Designing a minibinder against a Rieske domain-containing protein

The target is a Rieske domain-containing protein from Gammaproteobacteria, possibly one domain of a longer chain.

Target sequence: MAFHGLIRLDQLYDGYRGVFRIGREEILLLQQEGRVYLLDNRCPHQGFPLDRGTLRGERLICPRHGFAFHIERGDCFQASSCSLRIWSVAYQGSVIGVEF

The starting binder is a helical protein of 80 residues: NSLKALRKALREWKKLKRMIRRYAKRSEEIANSKAIAVLIRRTDAAMKRAKKGGARPLRTFVNYIELYRDYVLSLARKLQ

A model of the two together, with the target as the first chain:
Amino acid sequence: MAFHGLIRLDQLYDGYRGVFRIGREEILLLQQEGRVYLLDNRCPHQGFPLDRGTLRGERLICPRHGFAFHIERGDCFQASSCSLRIWSVAYQGSVIGVEF
Amino acid sequence: NSLKALRKALREWKKLKRMIRRYAKRSEEIANSKAIAVLIRRTDAAMKRAKKGGARPLRTFVNYIELYRDYVLSLARKLQ
């Protein structure tokens, strides 16, 4: 496993939304109500970028066809065959990242 | 209940701030860290809102404590 840094802790704030490319992964970082979430940024339906979507509570809604995903679990509210990968947060110094 | 949860969160935040101060005595990087200053300011703001009541402000306060505890613990490992 290798650490991949995304952003410094002091750059985050509630409402933050950022997209990071690490190799073949495109990772969406959200901060809401003090909690950080790391998700796939590509909707599994047709690959539409989810950072353009609407966040309503714990639901991230893809604007293309309205598929909604739980930001903590990754499961799709409309279809059990659709889900987003969820990454665990890792730290190195003041930098938030992922390990994979 | 929510009052019990608030008291627990207040104790944990006090404990975490005490830990940060102890590390700041051992590390100029921590003592001068903008990231640490920001996390204290944001968590104190969330604490003030949580003291006014409500489930959402309390959850936010707890989430900030959890986020910054994980960060502070990662720093503690590097000081050993």
């Amino acid at each position: 496993m290798a650490f991949h840094g995304l952003i410094r802790l002091d750059q985050l704030y509630d409402g933050y939304r950022g997209v990071f490319r690490i190799g073949r992964e495109e990772i969406l970082l959200l901060q809401q109500e003090g909690r950080v979430y790391l998700l796939d940024n590509r909707c599994p339906h047709q690959g539409f970028p989810l950072d353009r979507g609407t966040l309503r509570g714990e639901r991230l809604i893809c604007p293309r066809h309205g598929f909604a995903f739980h930001i903590e679990r990754g499961d799709c509210f409309q279809a059990s065959s659709c889900s987003l990968r969820i990454w665990s947060v890792a730290y190195q110094g003041s930098v938030i990242g992922v390990e994979f | 209940n929510s009052l019990k949860a608030l008291r627990k969160a207040l104790r944990e935040w006090k404990k975490l701030k005490r830990m940060i101060r102890r590390y700041a005595k051992r590390s100029e990087e921590i003592a001068n860290s903008k990231a640490i200053a920001v996390l204290i300011r944001r968590t104190d703001a969330a604490m003030k809102r949580a003291k006014k009541g409500g489930a959402r402000p309390l959850r936010t306060f707890v989430n900030y404590i959890e986020l910054y505890r994980d960060y502070v613990l990662s720093l503690a490992r590097k000081l050993q």

The site takes in the target's L9 and D10 on a short helix, the loop from L12 to D14, and strands and loops around Q31 to V36 and Y91 to I96. The binder faces it with helices 3 and 4. All structures and outcomes here are computed predictions, and none comes from an assay.

Each variant is compared with the template, the best design so far. Mutations are always in the binder.

1. Problem: How does T60A+L75E fare on helix 4? Solution: It ranks worse than the starting design. A60 still rests against the target's E33, but the binder's R56 no longer packs there. E75 only grazes the target's G93 and S94, much as leucine grazed G93. Looser packing around E33 may be the cost, though neither mutation is tested alone.

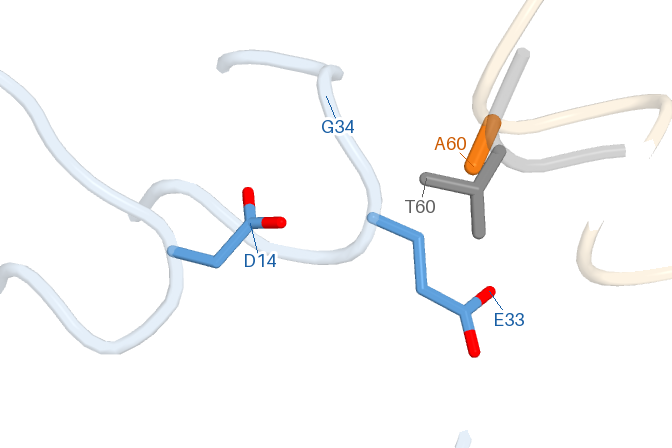
T60A beside the target's D14, E33 and G34, with the old side chain gray, the new one orange and target residues blue. In every panel, a dashed line is a polar contact in that particular model; the text goes by what most predictions agree on, which may be fewer bonds.

2. Problem: What does P57A+Y71H do on helix 4? Solution: This variant scores below the template. Position 57 has no lasting target contact either way. H71 keeps tyrosine's packing against the target's L9, Y91 and S94 and hydrogen-bonds to the G93 backbone. These contacts do not explain the drop.

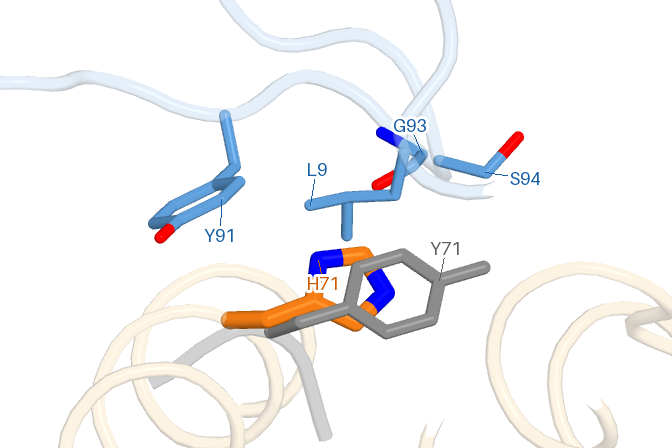
Y71H with the target's L9, Y91, G93 and S94.

3. Problem: How does T60L+Y64F compare? Solution: It ranks far lower. L60 still packs against the target's E33 and F64 against G34, but phenylalanine lacks the hydroxyl that bonded to the target's D14. New contacts elsewhere, with the target's D10 and R35, do not compensate. Leaving the D14 carboxylate without this partner is a plausible cause, although the bulkier L60 may contribute.

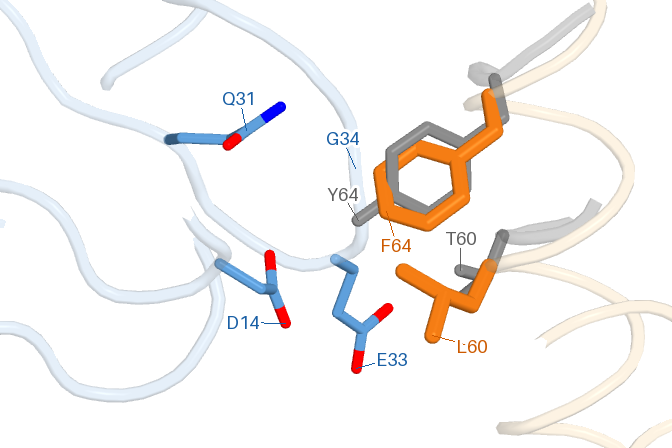
Y64F and T60L with the target's D14, Q31, E33 and G34.

4. Problem: What follows from L67Y+D70E? Solution: The pair is predicted to weaken binding greatly. In the template, L67 lies against the target's V36 and D70 against Y91. The variant cannot be placed reliably on the target. Both side chains grow, so crowding is one possible explanation.

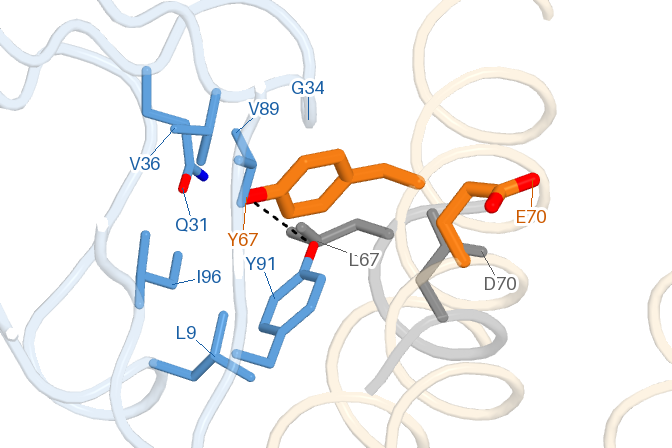
L67Y and D70E near the target's L9, V36, Y91 and I96.

5. Problem: Where does I40S+D70G rank? Solution: It ranks higher and becomes the template. Position 40, on helix 3, makes no regular target contact. G70 gives up most of aspartate's contact with the target's Y91, while the binder's L67 now packs against that ring and L39 reaches the target's L9. Removing a side chain may let these hydrophobic groups settle together, but I40S could share the credit.

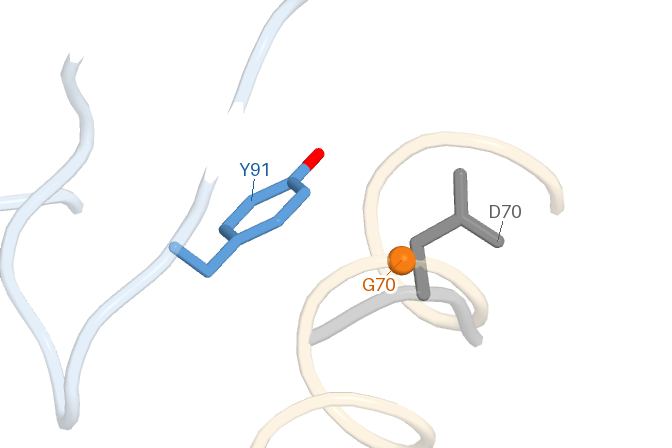
D70G beside the target's Y91.

6. Problem: How does Y64R+L67V+Y71D perform? Solution: It scores far below the template. No dependable binding pose emerges. In the template, Y64 hydrogen-bonds to the target's D14 and Q31, L67 packs against V36 and Y91, and Y71 covers L9, Y91, G93 and S94. Swapping the rings for charges while shortening the leucine probably strips away too much packing.

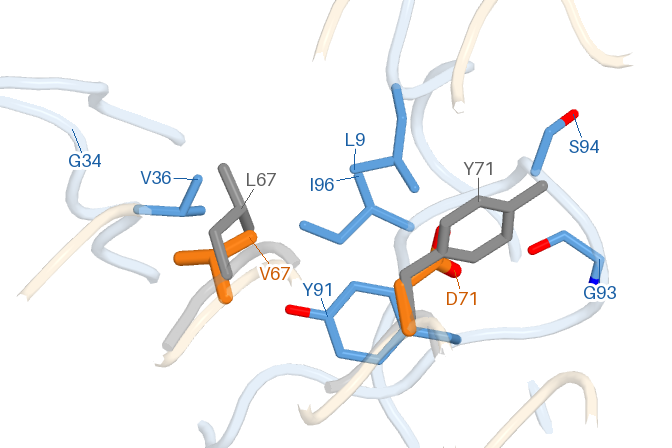
L67V and Y71D, laid onto the template's pose, with the target's L9, V36, Y91 and S94.

7. Problem: What is the effect of L67V+R77M on helix 4? Solution: By the model, this variant is much less likely to bind. V67 only brushes the target's G34 and Y91, losing leucine's packing on V36 and Y91 and its backbone hydrogen bond to Y91. The binder's L39 also leaves the target's L9. R77 had only a faint contact with Y91 to lose, so valine's shorter reach is the likelier cause.

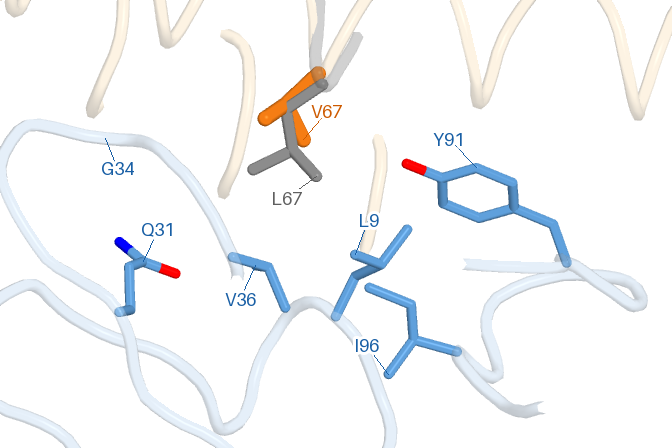
L67V with the target's L9, G34, V36 and Y91.

8. Problem: How does S2M+K15R+Y71H fare? Solution: It ranks better, and all three mutations carry forward. Positions 2 and 15, on helix 1, make no sustained target contact. H71 drops tyrosine's packing on the target's Y91, keeps L9 and S94, and hydrogen-bonds to S94 and the G93 backbone. The binder's S74 gains a bond to the Y91 backbone, and L75 packs against G93. A small polar ring may suit this loop, yet Y71H also appears in the lower-ranked variant 2, so the accompanying mutations or the template seem to matter.

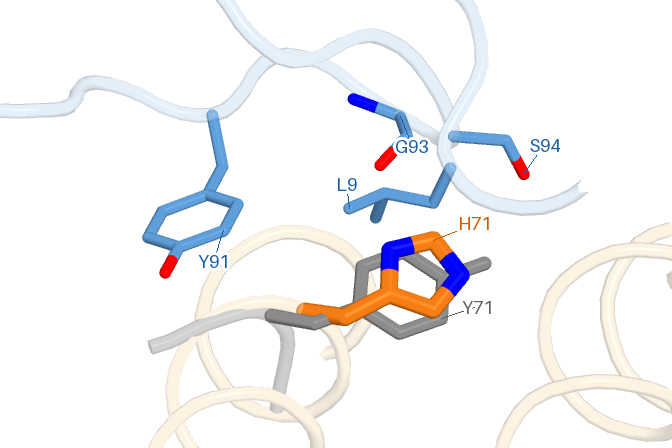
Y71H with the target's L9, Y91, G93 and S94.

9. Problem: What happens with L67P+G70P? Solution: The variant ranks far worse. It has no credible pose, whereas the template's L67 packs against the target's L9 and Y91, with G70 just reaching Y91. Proline cannot donate a backbone hydrogen bond, so two of them probably distort helix 4.

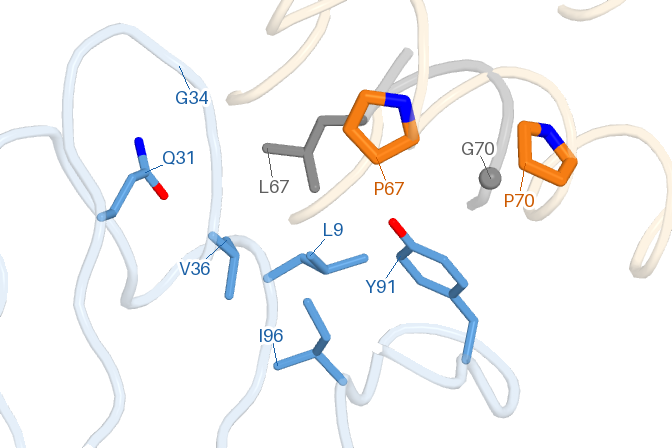
L67P and G70P, laid onto the template's pose, with the target's L9, V36 and Y91.

10. Problem: How does R56N+G70M compare? Solution: It scores about level with the template, which stays. N56 loses arginine's packing and salt bridge with the target's E33. M70 packs against the target's Y91, while the binder's S74 loses its bond to that residue's backbone. Gains and losses may cancel, or each may matter little.

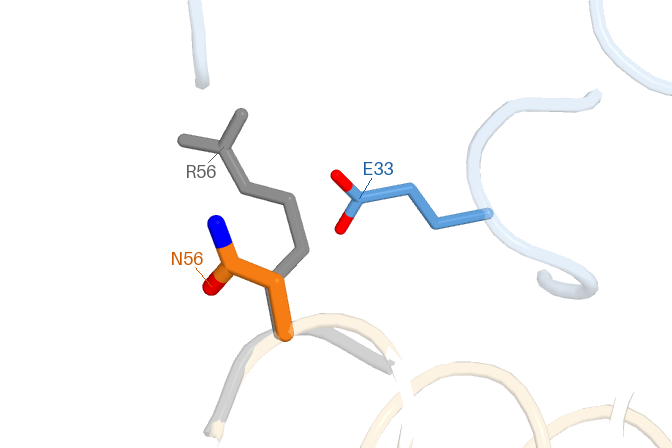
R56N beside the target's E33.

11. Problem: What does E66D+K78Q do on helix 4? Solution: It is predicted to strengthen binding and becomes the template. D66 lightly touches the target's Y91, where glutamate had no stable contact. Q78 skims the target's Q92 as well as G93, which lysine also grazed. The binder's R77 gains a hydrogen bond to the Y91 backbone, so the benefit may come indirectly, through better seating of the helix.

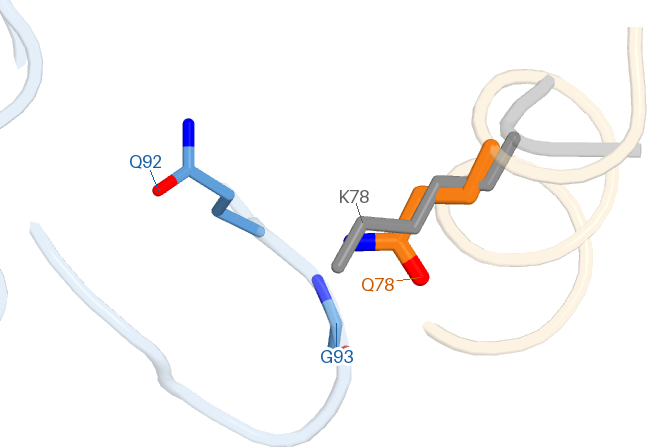
K78Q with the target's Q92 and G93.

12. Problem: Where does R56I+Q78N rank? Solution: It ranks lower. I56 still packs against the target's E33 but cannot form a salt bridge, and the shorter N78 falls away from the target's Q92 and G93. Variant 10 loses the same bridge and holds level, so that loss alone may not explain the drop.

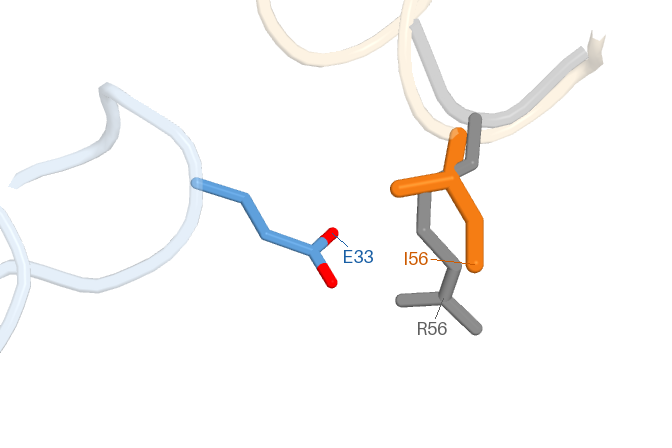
R56I beside the target's E33.

13. Problem: How does N63K+D66E+L75I perform? Solution: It is far less likely to bind, by the model. Its position on the target is uncertain. The template's N63 hydrogen-bonds to the target's E33 backbone and packs against G34 and R35, while D66 grazes Y91 and L75 rests on G93. A long, positive lysine may fit poorly beside R35, though the three mutations cannot be separated.

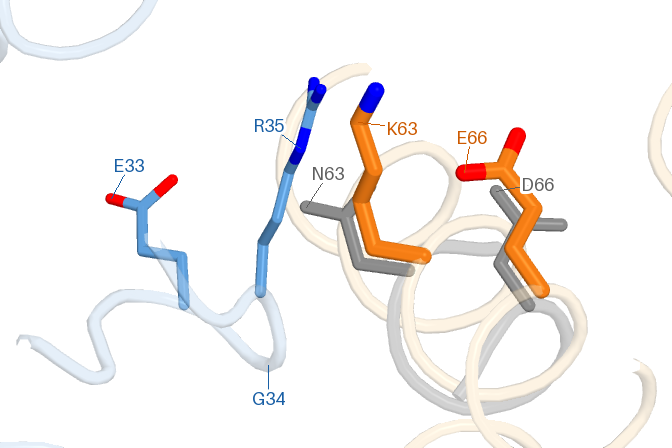
N63K and D66E with the target's E33, G34 and R35.

14. Problem: What follows from K34R+G70D+H71F? Solution: The ranking is essentially unchanged, and the template stays. R34, on helix 3, adds a salt bridge to lysine's packing on the target's D10. D70, like glycine, scarcely meets the target's Y91. F71 packs against L9, Y91 and S94 but lacks histidine's hydrogen bonds. Elsewhere, the binder's Q78 replaces S74 in bonding to the target's G93 backbone, and L67 loses its packing on L9 and Y91. The exchanges appear to balance.

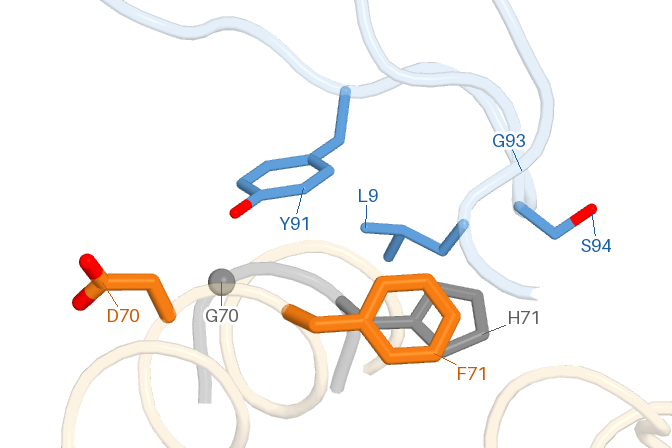
H71F and G70D with the target's L9, Y91, G93 and S94.

15. Problem: How does I36A+K48R fare on helix 3? Solution: It scores above the template and replaces it. Neither position holds a target contact before or after. However, the binder's A35 now packs against the target's S94, and S74 against Q92. A small shift of the helices could be responsible, but the contacts do not show which mutation helps.

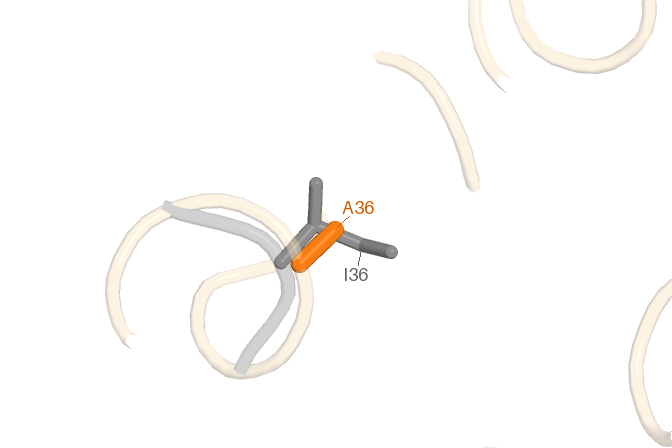
I36A, with no target residue close enough to be drawn.

16. Problem: What is the effect of L39F+D66E? Solution: The variant ranks far worse. F39 packs against the target's L9 as leucine did, and E66, like aspartate, only grazes Y91. The binder's A35 moves from the target's S94 to D10, and L67 gains contact with V36. The larger ring may displace helix 3, but D66E also undoes part of variant 11's improvement and could contribute.

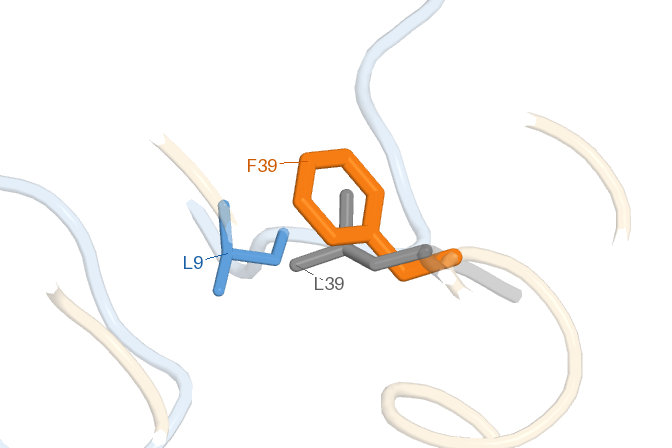
L39F beside the target's L9.

The best design is variant 15, which ranks far above the start and has a confidently predicted interface. It carries S2M+K15R+I36A+I40S+K48R+E66D+D70G+Y71H+K78Q.

Final sequence: NMLKALRKALREWKRLKRMIRRYAKRSEEIANSKAAAVLSRRTDAAMRRAKKGGARPLRTFVNYIDLYRGHVLSLARQLQ

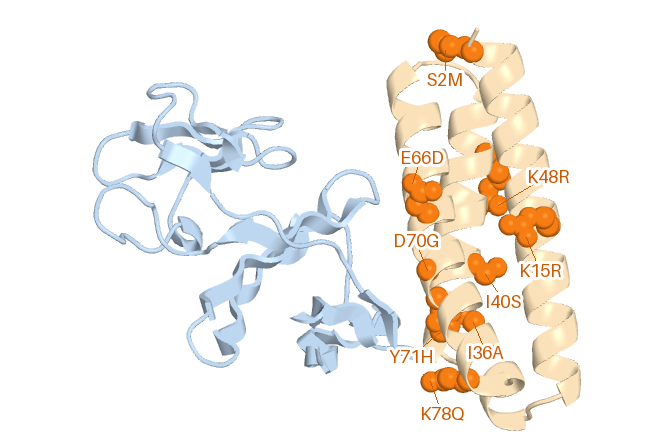
The whole final complex, with the target pale blue, the binder pale orange and side chains that differ from the start as orange spheres.

What does this target want from a binder? Since every variant combines mutations, single-position preferences are inferences. The predictions favor leucines at binder positions 39 and 67 against the target's hydrophobic patch at L9 and Y91. They favor Y64, whose hydroxyl reaches the target's D14 and Q31, and N63, which bonds to the E33 backbone. Position 71 suits a ring, with histidine also able to bond to the G93 backbone, while S74 and R77 engage the backbone nearby.

Around this core, the binder's R56, R59 and T60 meet the target's acidic E33, although R56 appears replaceable in some settings. On helix 3, K34 and V38 cover the target's D10, and R42 holds L12 and Y13. The top-ranked combination has aspartate at 66, glutamine at 78 and glycine at 70, a position that also tolerates methionine or aspartate in some combinations.

The predictions argue against prolines in the middle of helix 4, tyrosine or valine at 67, losing the hydroxyl at 64, aspartate at 71, lysine at 63 and phenylalanine at 39.